An aspartate sits among leucines on a helix of ribosomal RNA small subunit methyltransferase G from Hyphomicrobiales, in the patch where a nanobody is modelled to bind. All structures and outcomes here are computed predictions, untested by experiment.

Target: MLVSRETEKRLELFEQLFKSWNARINLAAPSTLEDFRRRHIDDSLQVLDLGDLGAEWVDLGSGGGLPGLPIGICLANEDGHIHLVESNRKKTSFLLNCVTQCRAAATVHPVRIEDASERIERADFVTARALAPLDLLIAMAEPWMSRGAIGLFHKGRRYEEEIASARTRFEFDLTVHQSVIDAESVILRIQNPVRL

Starting nanobody: QLQLVESGGGLVQAGGSLRLSCTASGFTFAMGWFRQGPGKEREFVASIGWTGIITNYADSVKGRFTISRDNAKNTLYLQMNSLKSEDTAVYYCAAGRAYRGRYYTGEELYDYWGKGTRVTVSS

The two are predicted to dock like this:
Amino acid sequence: MLVSRETEKRLELFEQLFKSWNARINLAAPSTLEDFRRRHIDDSLQVLDLGDLGAEWVDLGSGGGLPGLPIGICLANEDGHIHLVESNRKKTSFLLNCVTQCRAAATVHPVRIEDASERIERADFVTARALAPLDLLIAMAEPWMSRGAIGLFHKGRRYEEEIASARTRFEFDLTVHQSVIDAESVILRIQNPVRL
Amino acid sequence: QLQLVESGGGLVQAGGSLRLSCTASGFTFAMGWFRQGPGKEREFVASIGWTGIITNYADSVKGRFTISRDNAKNTLYLQMNSLKSEDTAVYYCAAGRAYRGRYYTGEELYDYWGKGTRVTVSS
């Protein structure tokens, strides 16, 4: 049993909401909806095992709430909180609905990422999935990561190329975690980036 | 201080099964099982993250042992099947209260330890 029975019910509700809204606003590719729990929920939740429950989190470009909403649902009873940054109005409407219905420990910020640091002063962790190349992610996360936040970024099979490219612009500490969901995917744990 | 109490050890014939439990007195993030056989150094057996999604096993136990946890009960489990004489050891529960390393496999990644429960596998 991954989490409490009540938390599992809230994760199931999130899946139902996601599928309902996806028919209208394209939150994810239809092919991934058949295995939603594994491909999206569990994929998001493995990030929690690399972070801290009683922490402040920021999810950049939250989109359909992945990884941010599964994390926020699990944080609800653990003294943690996640900020969901998303500028698209249809997606922020979806996120707001999910936060309310699933009682997630989350706040939706309907702003561009470059404007988010004015609203979110501090974070311990910054997450992103399917948002941008790694060098851009580090630059977007710099307001929090320069002050000690740890980046937890989902990357696909070309992650080594992305690391190499990012290293031309930044030095940083890195641990690569193989995804337990998809053998070709990783979660990059990045600390202390310094612009070269 | 966080306290960990193991139970479920005992004498079992080779090929048999046992289920170990470990109850924590409070919050735990990563948890694991280690064991120390007669005249041997303590070695990693299995680990599990808070969500239960990230698990790791020593090669010697893969396919035979299953780690699990119930966070509502603050309890860690080790289901041990197809036991061998080599599995004879004192089994220790370990816990950390935060992320401290990749895959949670090293002893140095855990701050809290139980006193152990003895498992004896007779041939």

Numbering runs sequentially along each chain, without an antibody scheme. The aspartate, target D49, initially hydrogen-bonds with binder W50, T51 and Y104. Binder F27, F29 and W50 gather around target L53, binder I53 and I54 lie along the helix, and binder Y99 reaches the neighbouring strands. Each step alters the best design so far, called the incumbent.

## Step 1: I54R

Problem: What does I54R do to the predicted strength of the complex?

Solution: It weakens it greatly. Binder I54 rests against target Q46, D49 and L50, whereas the variant cannot be placed reliably. Arginine could in principle pair with the aspartate, but its bulky charged tip probably suits this partly nonpolar spot poorly.

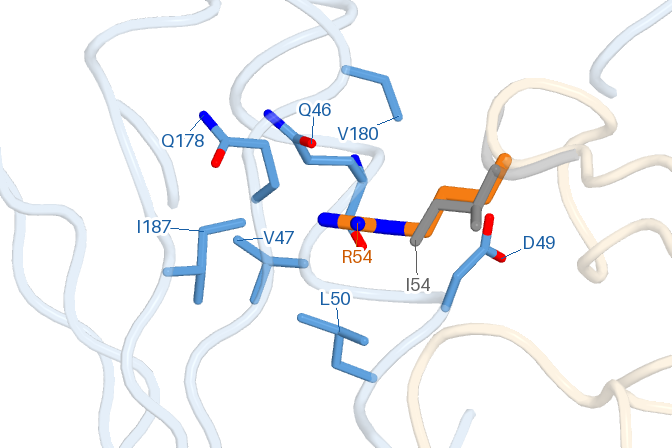
I54R overlaid on the earlier pose, with the old side chain gray, the new one orange and target residues, including Q46, D49 and L50, blue. These views use one predicted model apiece and draw its polar contacts as dashes; a bond that most other predictions lack is treated as absent in the text.

## Step 2: I53L+A98R

Problem: Is the I53L+A98R variant predicted to hold the target more tightly?

Solution: Seemingly yes, and it becomes the incumbent. Leucine keeps isoleucine's contacts with target D42, L45 and Q46 and trades target L2 for M1. Binder position 98 makes no lasting contact either way, while binder I54 and Y104 lose interactions. Leucine may fit the helix better, but neither replacement can be credited alone.

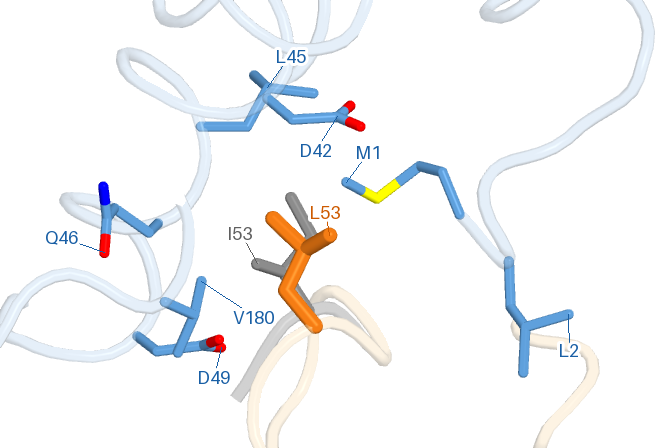
I53L beside target M1, L2, D42, L45 and Q46.

## Step 3: I54N+R100K

Problem: Is I54N+R100K better, worse or the same as the incumbent for predicted binding?

Solution: Better, and both replacements carry forward. Binder I54 leans on target D49, whereas N54 only grazes target D49 and V180. Neither residue at binder position 100 engages the target steadily, so the contacts leave the gain unexplained.

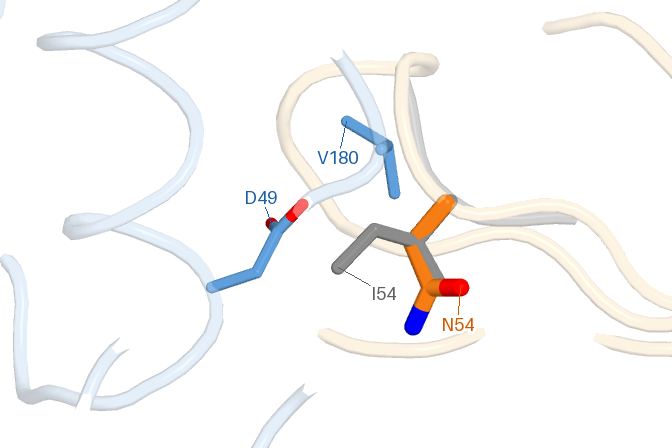
I54N near target D49 and V180.

## Step 4: G96A

Problem: How does predicted affinity change with G96A?

Solution: It rises, and A96 joins the incumbent. Neither glycine nor alanine has a stable target contact, but binder N54 now settles against target D49 and hydrogen-bonds to it. Alanine restricts backbone motion, so it may help indirectly by steadying the binding loops.

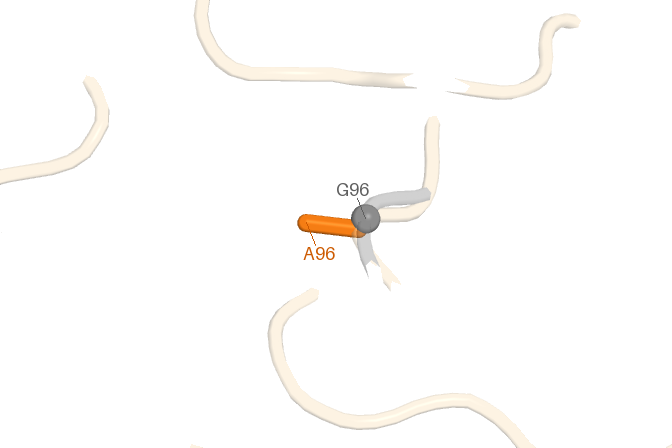
G96A, with no target residue close enough to draw.

## Step 5: F29I

Problem: What does F29I do to the modelled strength of the complex?

Solution: It weakens it. Binder F29 spans target D49 and L53, but isoleucine reaches only D49, and binder N54 loses its hold on that aspartate. The broad ring probably bridges a gap that isoleucine cannot.

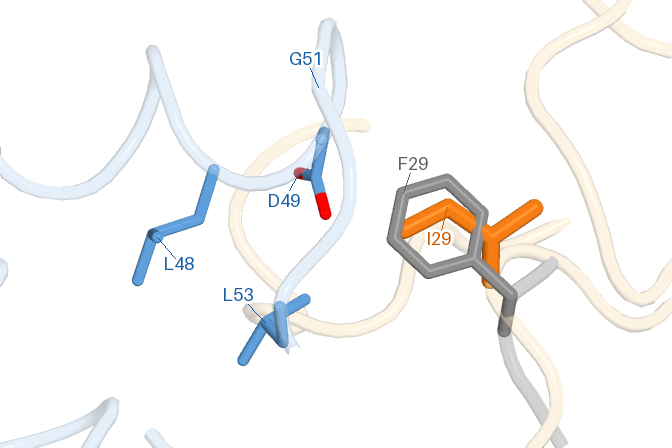
F29I beside target D49 and L53.

## Step 6: G49E

Problem: Does the G49E variant grip the target more tightly?

Solution: Seemingly not; its predicted grip loosens sharply. Binder G49 just brushes target D49, and the variant has no dependable binding arrangement. Crowding is a plausible cause, perhaps worsened by bringing like charges together.

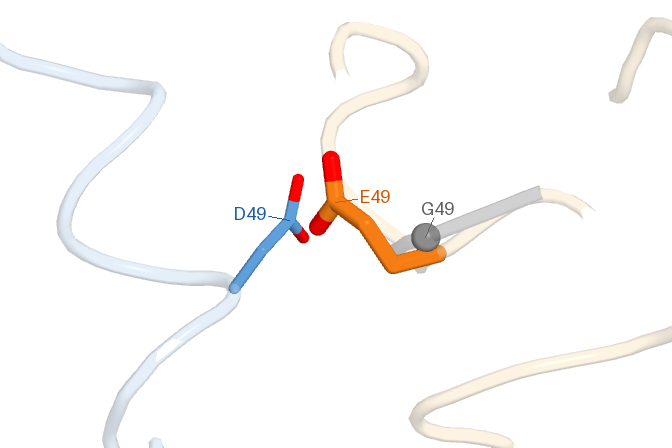
G49E overlaid on the earlier pose near target D49.

## Step 7: N54T+Y99S

Problem: For predicted binding, is N54T+Y99S better than the incumbent, worse or the same?

Solution: Far worse. Threonine preserves asparagine's interactions with target D49. Binder Y99 lies against target L50, H177 and R189, hydrogen-bonding to H177, whereas serine turns to target D52 and the G51 backbone. Binder G101 and Y103 gain contacts, but binder L53 and R102 lose some. Losing the ring is the likelier cause, though this pair cannot prove it.

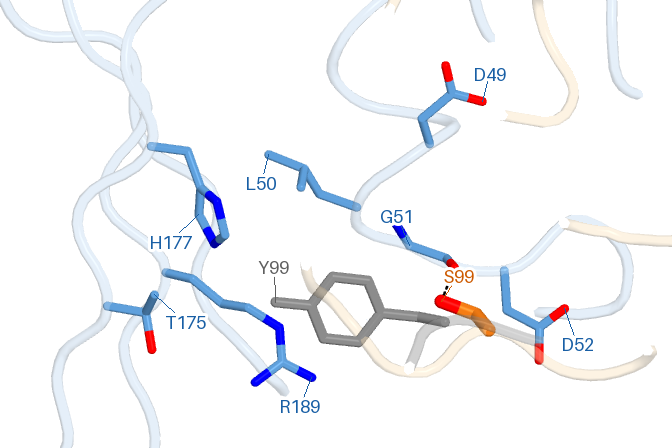
Y99S among target L50, G51, D52, H177 and R189.

## Step 8: F29Y+W50R

Problem: What happens to predicted affinity with F29Y+W50R?

Solution: It falls steeply, and no convincing complex emerges. Binder F29 and W50 both cover target L53, with W50 also meeting target E78. Adding a hydroxyl and a charge may spoil this nonpolar cluster, although their effects cannot be separated.

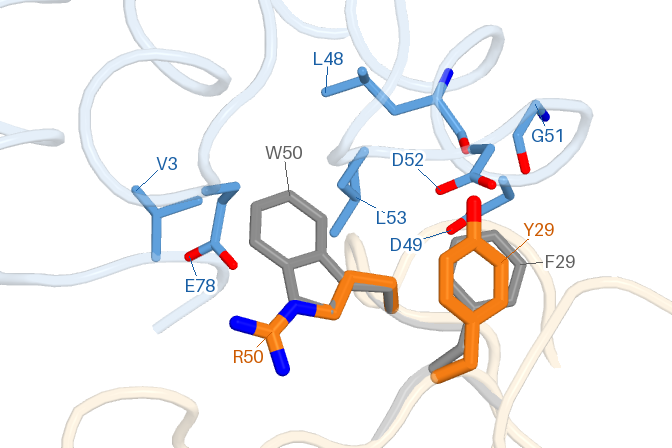
F29Y+W50R overlaid on the earlier pose near target D49, L53 and E78.

## Step 9: L53R+Y99E

Problem: What does L53R+Y99E do to the computed strength of the complex?

Solution: It weakens it severely, leaving the binder's placement uncertain. Binder L53 touches target D42, L45 and Q46, and binder Y99 covers target L50, H177 and R189. Opposite charges lie near both new residues, but apparently cannot repay the lost packing.

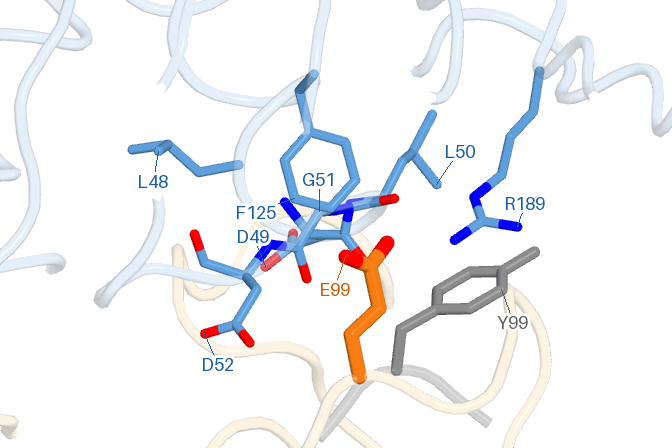
Y99E overlaid on the earlier pose near target L50, D52 and R189.

## Step 10: G49N+W50V

Problem: Does G49N+W50V give a tighter hold on the target?

Solution: Seemingly not; the modelled hold is far looser, with no trustworthy pose. Asparagine adds bulk where binder G49 skims target D49, and valine removes the ring that meets target L53 and E78. Either could contribute.

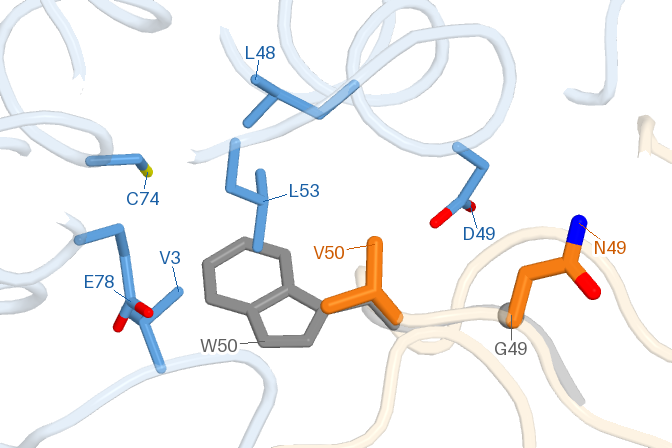
G49N+W50V overlaid on the earlier pose near target D49, L53 and E78.

## Step 11: G52Q+Y99S

Problem: Is G52Q+Y99S expected to bind better than the incumbent, worse or the same?

Solution: Much worse, without a reliable placement. Binder G52 lightly touches target L2 and may leave little room for glutamine, while serine again removes the ring facing target H177. The blame cannot be divided.

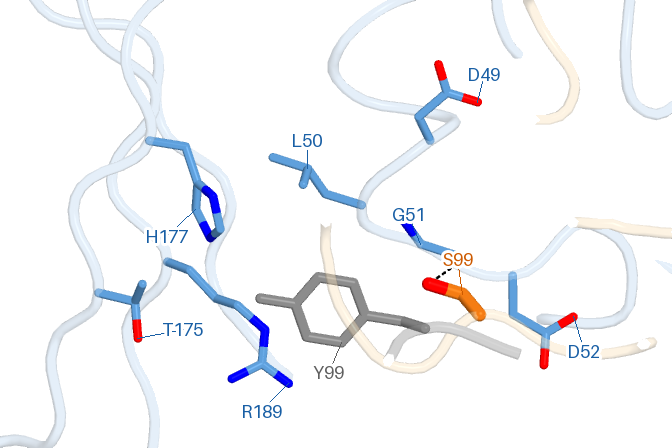
Y99S with target L50, H177 and R189.

## Step 12: T51K+N54H

Problem: How does predicted affinity respond to T51K+N54H?

Solution: It drops sharply, and the complex is poorly defined. Binder T51 nestles against target L48 and D49, bonding to D49 through both backbone and side chain, and binder N54 bonds to it too. Larger residues probably disrupt this close network, despite lysine's complementary charge.

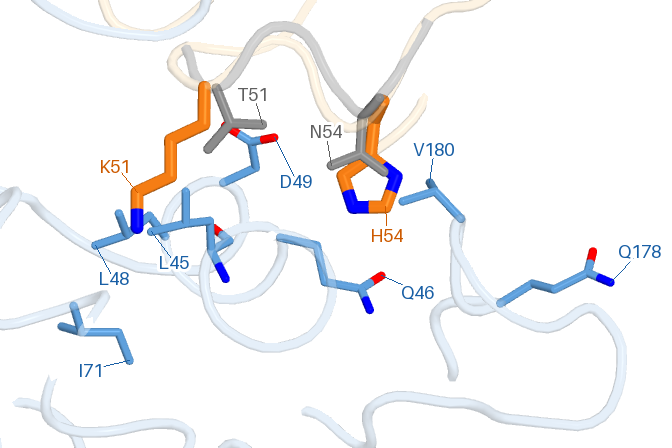
T51K+N54H overlaid on the earlier pose near target L45, L48 and D49.

## Step 13: F29K+L53Y

Problem: What does F29K+L53Y do to the complex's predicted strength?

Solution: It weakens it greatly, and no credible pose remains. Lysine replaces the ring lying on target D49 and L53, while tyrosine adds bulk beside target D42, L45 and Q46. Both may disturb packing.

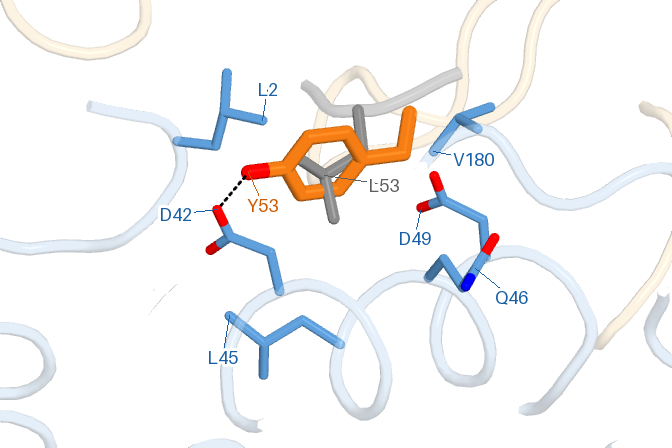
L53Y near target D42, L45 and Q46.

## Step 14: W50V+N54M

Problem: Does the W50V+N54M variant hold on more tightly?

Solution: Seemingly not; its predicted grip stays similar, so the incumbent remains. Valine loses tryptophan's contacts with target L53 and E78 but rests on target D49 and keeps the backbone hydrogen bond. Methionine exchanges asparagine's hydrogen bond for wider contact across target Q46, D49, L50 and V180. Gains and losses may cancel.

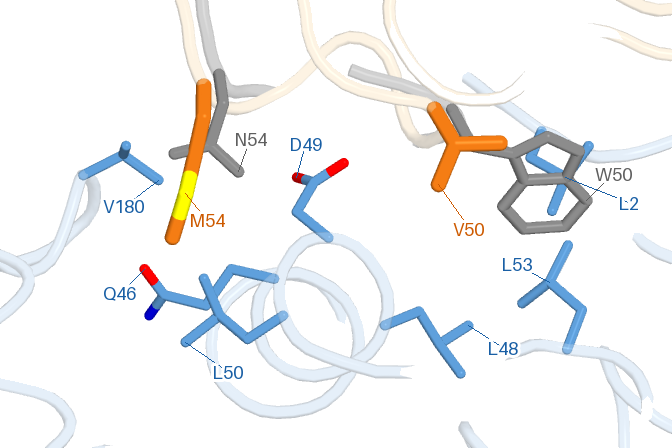
W50V+N54M among target Q46, D49, L50, L53 and V180.

## Step 15: G49R

Problem: Is G49R better, worse or the same for computed binding?

Solution: Far worse. Glycine's faint contact with target D49 gives way to an uncertain pose. Since both charges fare badly at binder position 49, as does asparagine in a pair, lack of space is a likelier explanation than electrostatics.

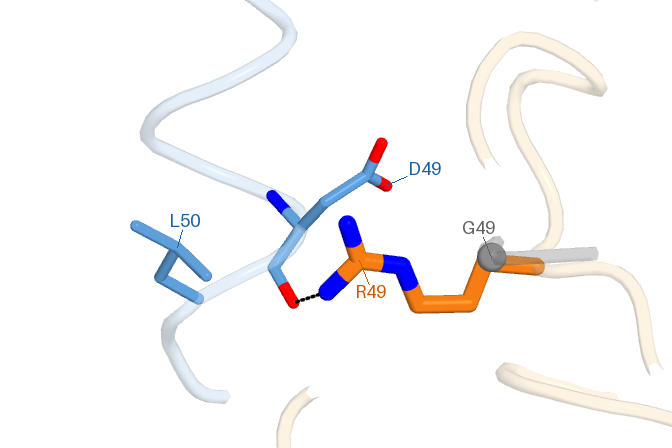
G49R near target D49 and L50.

## Step 16: Y99H

Problem: What change in predicted affinity follows Y99H?

Solution: It falls heavily, and the variant finds no secure placement. Histidine is aromatic but shorter and more polar than tyrosine. It probably cannot both cover target L50 and R189 and hydrogen-bond to target H177.

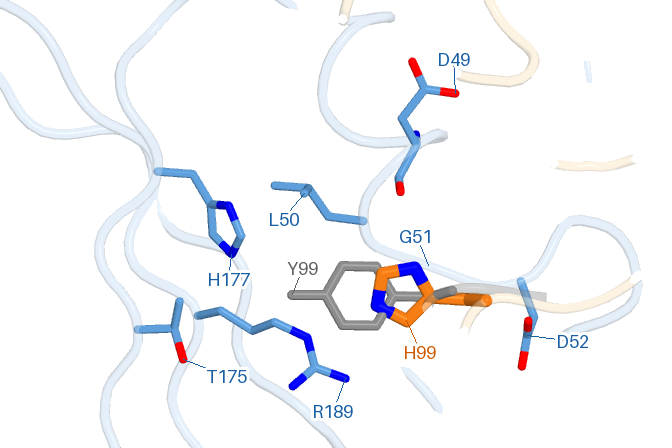
Y99H beside target L50, H177 and R189.

## Step 17: L53Y

Problem: What does L53Y alone do to the modelled strength of the complex?

Solution: It weakens it greatly. Tyrosine retains leucine's contacts with target D42, L45 and Q46, adds target M1 and V180, and hydrogen-bonds to D42. These contacts do not explain the loss, though accommodating the ring may introduce strain.

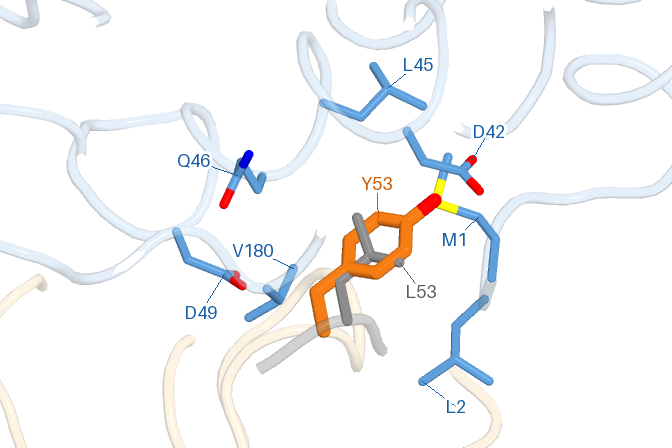
L53Y among target M1, D42, L45, Q46 and V180.

## What the target wants

The best design comes from step 4 and carries I53L+I54N+G96A+A98R+R100K. Its predicted binding is far better than the starting nanobody's, and its interface is modelled with confidence.

Final nanobody: QLQLVESGGGLVQAGGSLRLSCTASGFTFAMGWFRQGPGKEREFVASIGWTGLNTNYADSVKGRFTISRDNAKNTLYLQMNSLKSEDTAVYYCAAARRYKGRYYTGEELYDYWGKGTRVTVSS

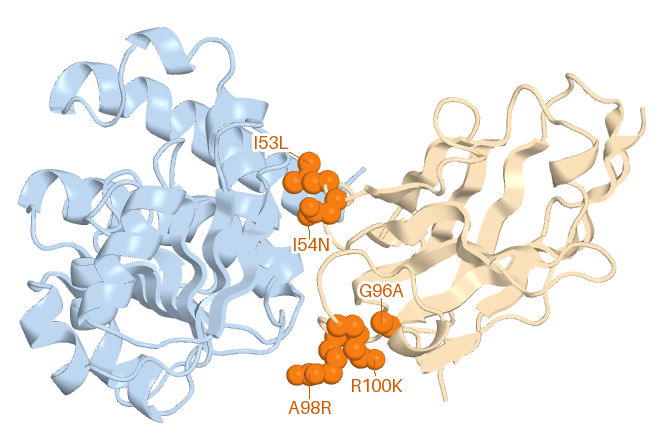
The final complex, with the target pale blue, the binder pale orange and side chains that differ from the start as orange spheres.

The predictions favor compact hydrogen-bonding residues around target D49: binder T51 and N54, supported by the backbone at position 50. They favor binder F29 against target L53, alongside binder F27 and W50, although W50V+N54M does about as well. Leucine at binder position 53 suits the helix, and binder Y99 links target L50 to the strands, where binder R102 also rests. Away from direct contact, alanine is preferred to glycine at binder position 96.

The predictions argue against adding a side chain at binder G49, shrinking binder F29 or Y99, or placing tyrosine at binder position 53. They also discourage new charges at the interface: every variant that introduces one fares far worse, even with an opposite charge nearby.